Target sequence, a DUF6221 family protein from Streptomyces (possibly one domain of it): MSNELVQFLRGRLDEDEQVARRASGRKEGGGSWAFEGTSVRAGDDAPVLRHTWATEGEHITRHDPARVLREVEAKRLIVDRYADLSGEGWKPSAPRVVRLQELRDSVRCLALAYADHPDYRDEWRP

Starting minibinder, 87 residues: HELLQFIDYLIRLGRQDPDPDQKEIIIMGALAVAFDAEEEGNLAAAALYREIHERLKEVAEEGDDNEEFNALLEELRATAEDVLANQ

The predicted pose of the binder on its target:
Amino acid sequence: MSNELVQFLRGRLDEDEQVARRASGRKEGGGSWAFEGTSVRAGDDAPVLRHTWATEGEHITRHDPARVLREVEAKRLIVDRYADLSGEGWKPSAPRVVRLQELRDSVRCLALAYADHPDYRDEWRP
Amino acid sequence: HELLQFIDYLIRLGRQDPDPDQKEIIIMGALAVAFDAEEEGNLAAAALYREIHERLKEVAEEGDDNEEFNALLEELRATAEDVLANQ
């Protein structure tokens, strides 16, 4: 059995990670942004974005690459636990089936962030 | 009774229009029922539950229609009631 929800989420998380890592550049701290004046700047004071409105700049800065990578890491931990419980190496029991269902519901919630993706399936919606 | 409560839980999941991955979780639940009966030494009950489990797997693989799948879950419940009544 392939777990299509897990495969979907891992693909989306890999993509989010790649975008965040590219935006971080090569320098340590390049993914940690601050909004200063009208600009979004990286940790080494390199410009990321110039001449932006405060509301947009604050949003962009709040969701900087470093934060995205932490979010990806946390989401992967949840997805991986669900995948482990779905797989071989555990004994069928009522408590484990209930726990597996609860984790599936949580993973379905994580997938909502990607509901506009063309491979998203509406039956996953919580 | 805990067994019937668990099977009722599986029936509720089946009524939520499950996708194939959800059906595999429900099928694992049916297998858990058979395992518990076998561990308690009720091999006749375990065999009845295993037959329903195998038919659940076949139906889940063959069709998109959940009606037959849910009928088998109702059969699992009825079988469990008969088993408990004959203890």

The site centres on a target helix carrying V97, L100, Q101 and R104, with the K91–S93 loop and the N-terminus nearby. The binder meets it with its first two helices and the loop between them. All structures and outcomes here are computed, so they are plausible but untested. Each step starts from the reference, the best design so far.

## Step 1

Is L10D/D21E/G29D/F35L something I'd regret ordering?

Prediction: Probably; binding gets much worse.

No reliable pose emerges. Binder L10 and G29 lie at the edge of target V97, so two aspartates may put charge against a nonpolar surface. The substitutions also alter binder D21, which hydrogen-bonds to target E4's backbone, and F35, which rests on target K91 and P92.

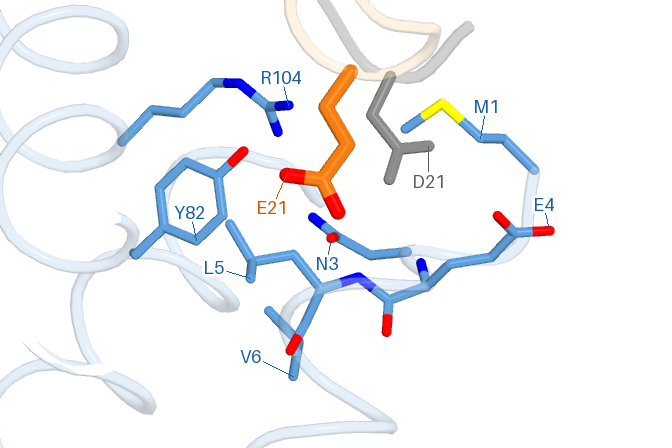
D21E overlaid on the reference pose near target N3, E4 and R104, with the old side chain gray, the new one orange and target residues blue. These views use one predicted model apiece and draw its polar contacts as dashes; only those that persist from model to model count as bonds in the text.

## Step 2

Does Y9N/L31F/F35M/E39A reduce binding to the target?

Prediction: Yes, sharply.

The model cannot place this variant with confidence. Asparagine has less surface than binder Y9 offers target V98 and Q101, and alanine cannot keep E39's salt bridge to target K91. Both binder residues touching target P92 from positions 31 and 35 change too.

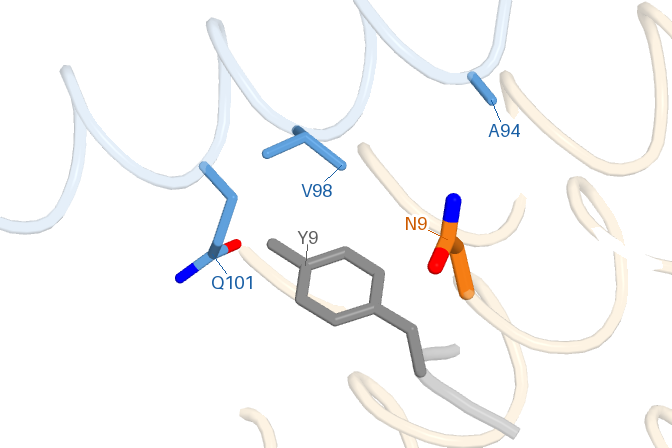
Y9N beside target A94, V98 and Q101.

## Step 3

Would M28Y/A32V/F35V/E39L be a step backward for this binder?

Prediction: Yes, binding worsens greatly.

Binder Y28 gives up target L100 but hydrogen-bonds to R96 and the W90/K91 backbone. Binder V32 keeps alanine's contacts, V35 only grazes target P92, and L39 loses the target K91 salt bridge. These losses may outweigh the new bonds.

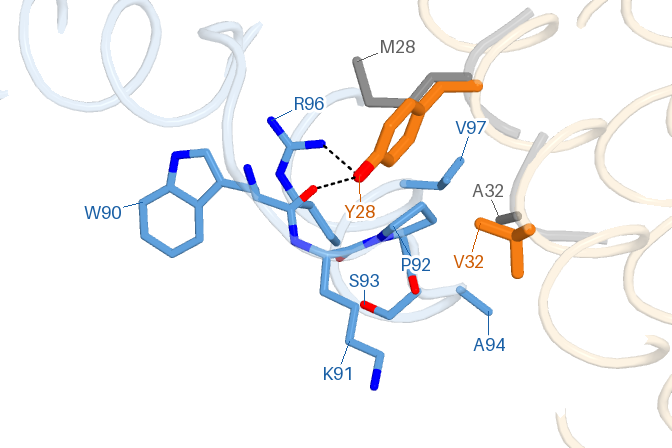
M28Y/A32V among target W90, K91, P92, S93 and R96.

## Step 4

Statement: the model expects L13Q/L31E to impair recognition of the target. True?

Prediction: Not true; recognition would improve.

Binder Q13 still lies against target Q101, and binder E31 against target P92. Polar side chains may suit these spots if they are partly exposed to water. Binder D21 also trades its contacts with target N3 and E4 for M1 and an R104 salt bridge. Both substitutions enter the reference.

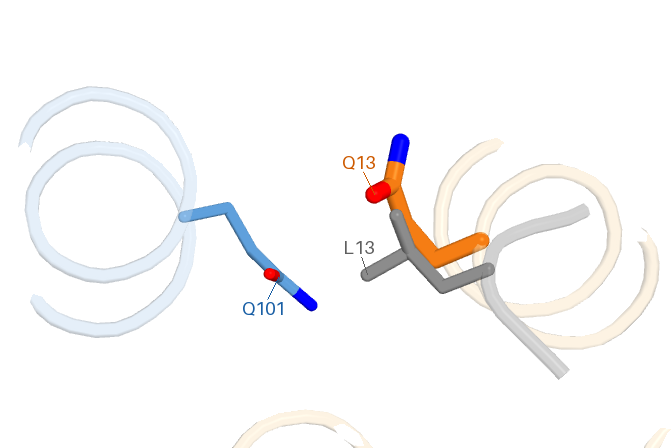
L13Q beside target Q101.

## Step 5

Would the L10R/D21N/I25V/E31K variant bind better or worse than the reference?

Prediction: Far worse.

No dependable pose is found. Binder N21 lacks the charge that pairs with target R104, and valine shortens the side chain touching target M1, L100 and Q101. Binder R10 and K31 add positive charge, possibly unwelcome at a site bearing lysine and arginine.

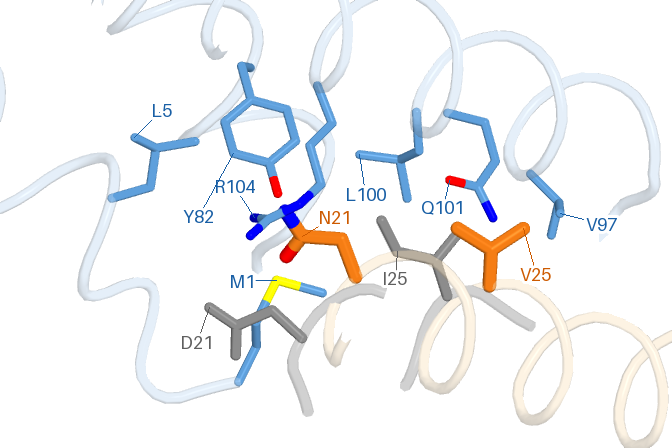
D21N/I25V overlaid on the reference pose near target M1, L100, Q101 and R104.

## Step 6

Would I regret ordering Q5R/Q16R/I27V/F35N?

Prediction: No, it improves binding.

Binder R16 reaches target D105 with a new salt bridge, despite nearby R108. Binder N35 keeps phenylalanine's contact with target K91 and hydrogen-bonds to the P92 backbone, a good use for a small amide. Binder R5 and V27 make no lasting contact. All four carry forward, with no single one proven responsible.

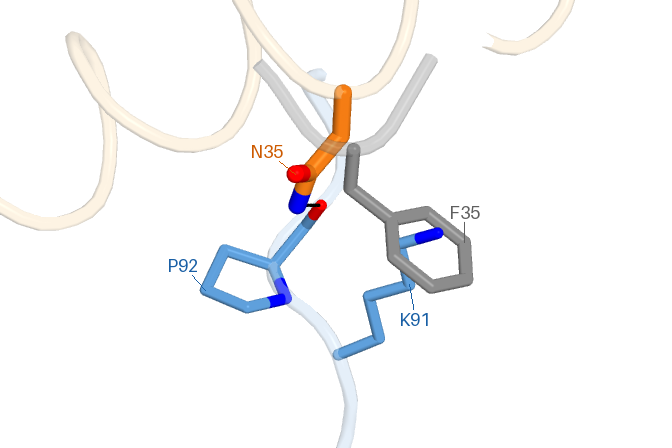
F35N beside target K91 and P92.

## Step 7

Does E24K/I25R reduce binding?

Prediction: Yes, severely.

The pose becomes uncertain. In the reference, binder E24 hydrogen-bonds to target M1's backbone, while I25 nestles against target M1, L100 and R104. Arginine there probably brings charge into a greasy patch beside another arginine.

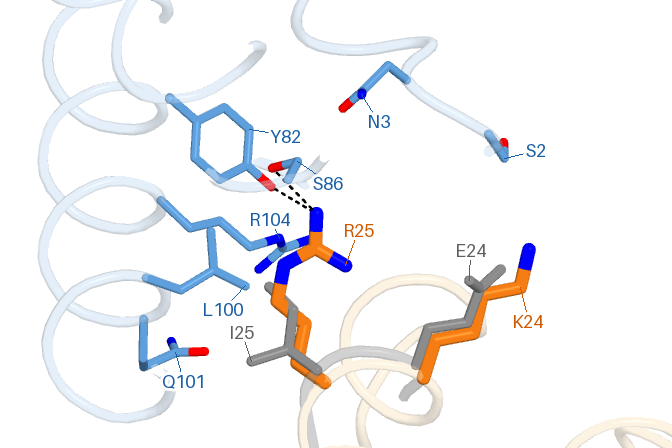
E24K/I25R near target S2, L100 and R104.

## Step 8

Would D21Y/E24I/I25W/M28W set this binder back?

Prediction: Yes, a long way.

Binder Y21 and I24 lose the hydrogen bonds to the target's first three residues. Binder W25 shifts to target V97 and Q101, and W28 meets target W90 and L100. The added bulk apparently cannot replace the polar hold on the N-terminus.

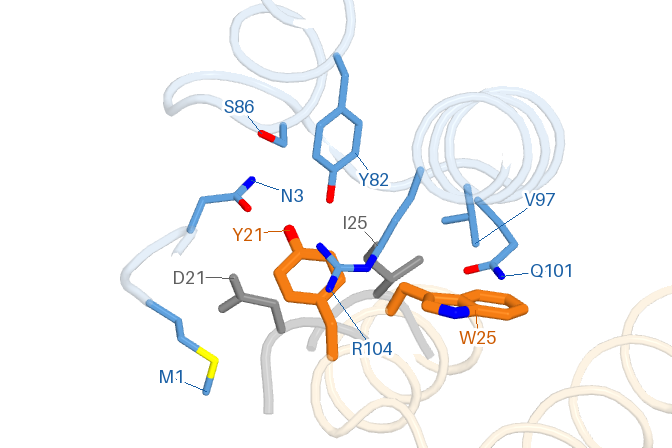
D21Y/I25W near target M1, V97, Q101 and R104.

## Step 9

Statement: Q22L/G29A/E31N/A32K is expected to impair recognition. True?

Prediction: True, and badly.

No trustworthy complex forms in the model. Leucine cannot make binder Q22's hydrogen bonds to target Q101 and R104. Lysine may also crowd the place where binder A32 meets target P92 and S93.

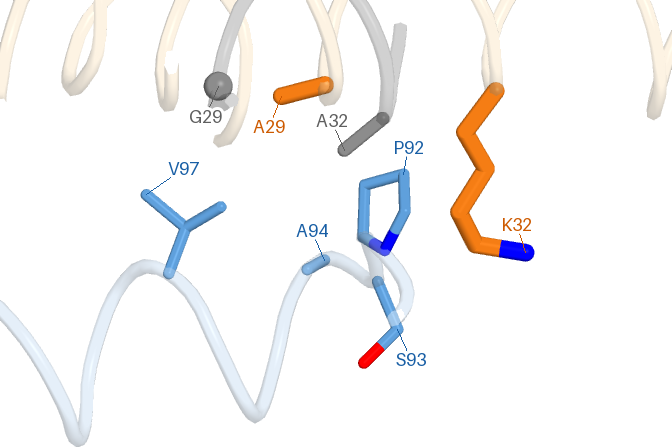
G29A/A32K near target P92, S93 and V97.

## Step 10

Would Y9F/R16Q/E31A/N66D bind better or worse than the reference?

Prediction: Worse.

Binder F9 keeps its packing but loses tyrosine's hydrogen bond to target E102, and Q16 loses the target D105 salt bridge. Binder A31 still touches target P92; D66 has no steady partner. Bonds to the target's N-terminus also slip, perhaps outweighing binder D17's new salt bridges to target R104 and R108.

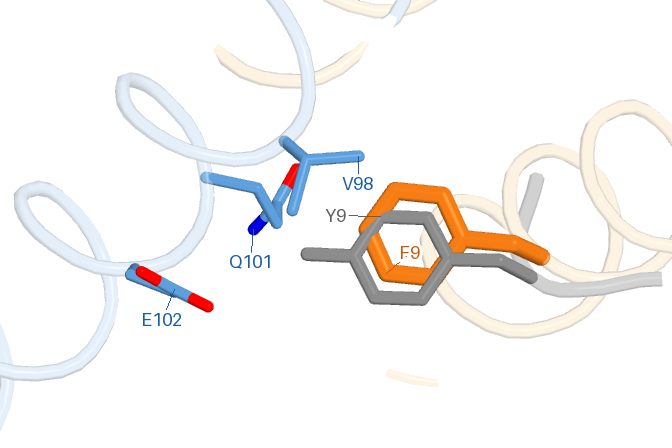
Y9F beside target V98, Q101 and E102.

## Step 11

Is Y9L/G14A/D17K/E39D an order I'd regret?

Prediction: No, binding improves.

Binder L9 only brushes target V98 and Q101, so the E102 hydrogen bond appears dispensable. Binder D39 keeps the target K91 salt bridge, K17 still skims target E123, and A14 may steady its own helix. Binder R16 leaves target D105 for the R125/P126 backbone, and D21 regains target E4. The cause of the gain is unclear, but all four substitutions join the reference.

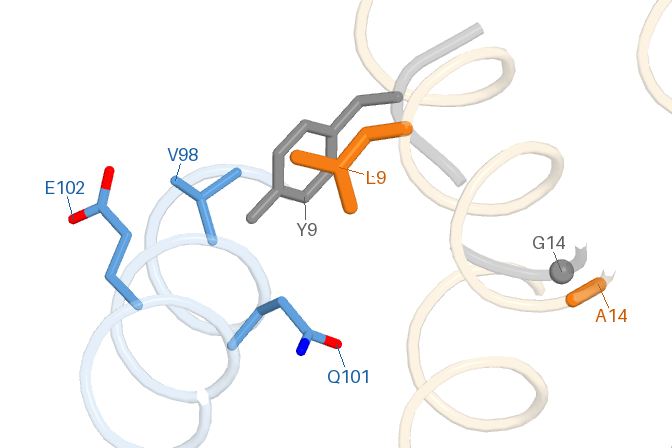
Y9L/G14A near target V98, Q101 and E102.

## Step 12

Does F6W/Q13E reduce binding to the target?

Prediction: Yes, it reduces it.

Binder W6 covers the same target A94, V97 and V98 as phenylalanine. Binder E13 leaves target Q101 and pairs with R108, but sits close to acidic D105. That repulsion, or binder D36's lost contact with target S93, may account for the decline.

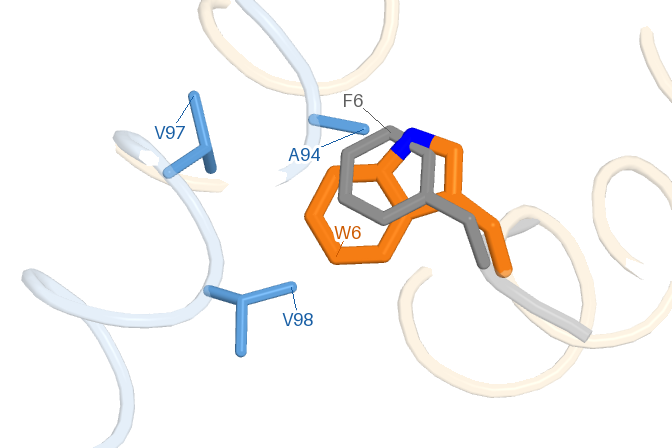
F6W against target A94, V97 and V98.

## Step 13

Would F6P/R16E/E31K/D36E be a step backward?

Prediction: Yes, a large one.

The model settles on no firm pose. Proline removes binder F6's ring from its nonpolar patch and may distort the helix. Binder E16 cannot donate arginine's bonds to the target backbone, K31 reverses a charge, and E36 lengthens a side chain fitted to target S93 and A94.

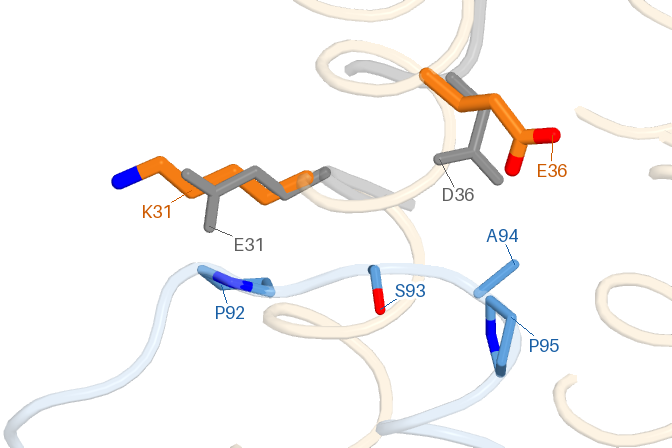
E31K/D36E near target P92, S93 and A94.

## Step 14

Statement: R16Q/Q22H/I25A/E31R would impair modelled recognition. True?

Prediction: True, recognition would suffer greatly.

The placement is unreliable. Alanine removes most of the side chain that binder I25 lays against target M1 and L100. Histidine may not reproduce binder Q22's bonds to target Q101 and R104, and two other interface residues change alongside.

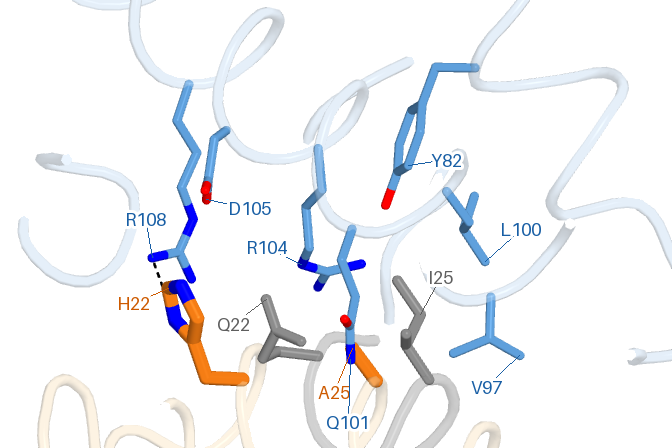
Q22H/I25A near target L100, Q101 and R104.

## Step 15

Would K17D/P18T/D36Q/N70V bind better or worse than the reference?

Prediction: Worse.

Binder D17 gains salt bridges to target R104 and R108, T18 grazes target E123, and V70 stays off the interface. However, binder Q36 loses target S93 and A94, and R16 returns from the target's C-terminus to D105. The lost backbone bonds may matter more than the extra charge pairs.

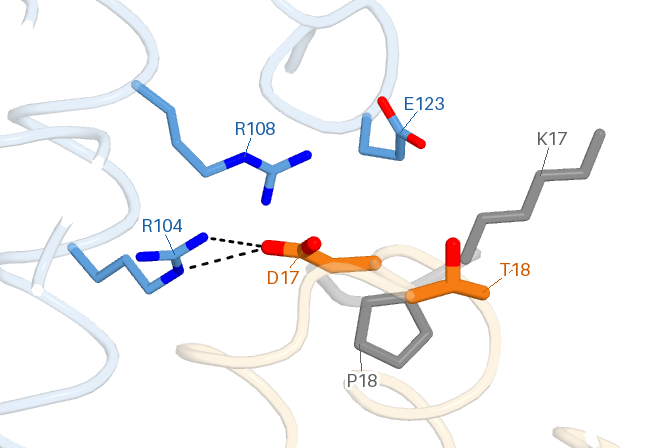
K17D/P18T near target R104, R108 and E123, with the old binder overlaid on the new pose.

## Step 16

Would I be sorry to have ordered K17M/Q22D/M28L/D36Y?

Prediction: Probably; binding gets far worse.

Binder D22 forms salt bridges with target R104 and R108 but loses Q101. Binder L28 keeps target W90 without L100, Y36 finds no stable partner, and M17 contributes little contact. Binder R16 also releases the target's C-terminus. Again, new salt bridges seem not to compensate.

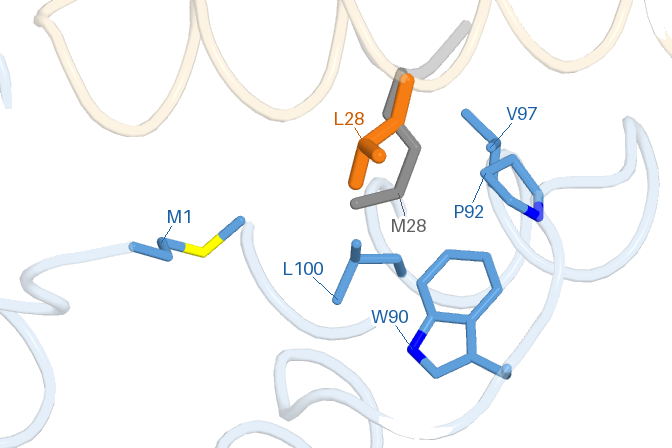
M28L near target W90 and L100.

## Step 17

Does D21E/E31L reduce binding?

Prediction: Yes, it does.

The longer binder E21 forms a salt bridge with target R104, but loses its hydrogen bonds to S2 and approaches the like charge of E4. Binder E24 loses its bond to target M1, while L31 still touches target P92. Aspartate's shorter reach may suit position 21, though either substitution could be responsible.

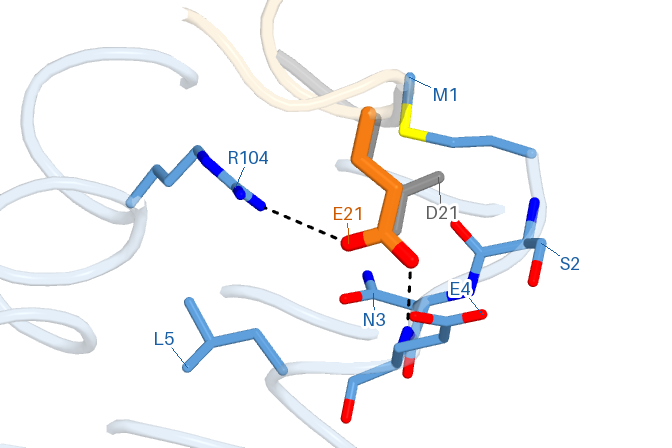
D21E among target S2, N3, E4 and R104.

## Step 18

Would L9F/D21N/M28W/A32M move this binder backward?

Prediction: Yes, binding worsens markedly.

No convincing pose is obtained. Binder N21 removes the charge facing the target's N-terminal backbone. Binder W28 and M32 may crowd the target's W90–S93 loop, while F9 enlarges a peripheral contact.

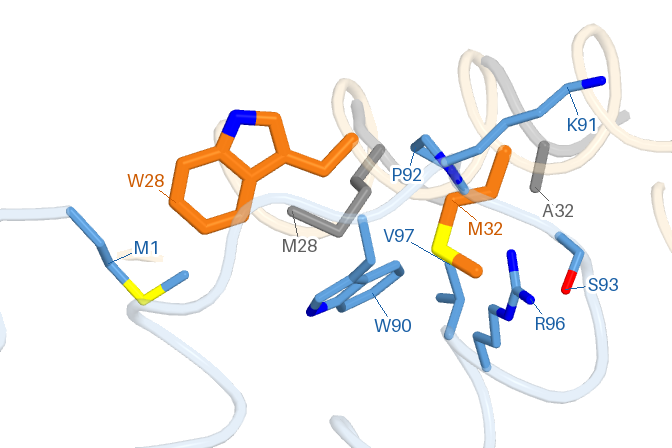
M28W/A32M overlaid on the reference pose near target W90, P92 and S93.

## What the target favors

The best design comes from step 11 and includes the substitutions of steps 4 and 6. It is predicted to bind far better than the start, with a confidently modelled interface.

Final sequence: HELLRFIDLLIRQARRKPDPDQKEIIVMGAEAVANDAEDEGNLAAAALYREIHERLKEVAEEGDDNEEFNALLEELRATAEDVLANQ

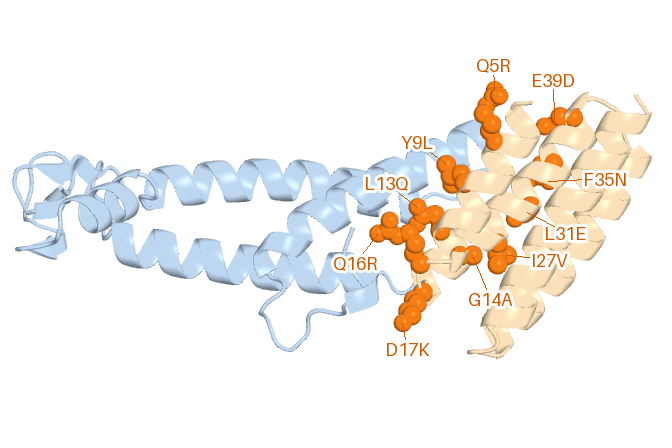
The final complex, with the target pale blue, the binder pale orange and side chains that differ from the start as orange spheres.

The predictions favor a nonpolar centre: binder F6 on target A94, V97 and V98, I25 on target M1 and L100, M28 on target W90 and L100, and a small A32 against target P92 and S93.

Around it, they favor well-placed polar groups. Binder D21 and E24 hold the target's N-terminus, and R16 its C-terminal backbone. Binder D19 and Q22 engage target R104, with Q13 and Q22 meeting Q101. Along the target's K91–A94 stretch, the preferred binder residues are E31, an amide at 35 and short acids at 36 and 39.

They disfavor extra bulk or charge in the centre, positive charge at binder position 31, and trading backbone hydrogen bonds for salt bridges to the target's arginines. Because every step combines substitutions, these preferences for individual positions remain inferences.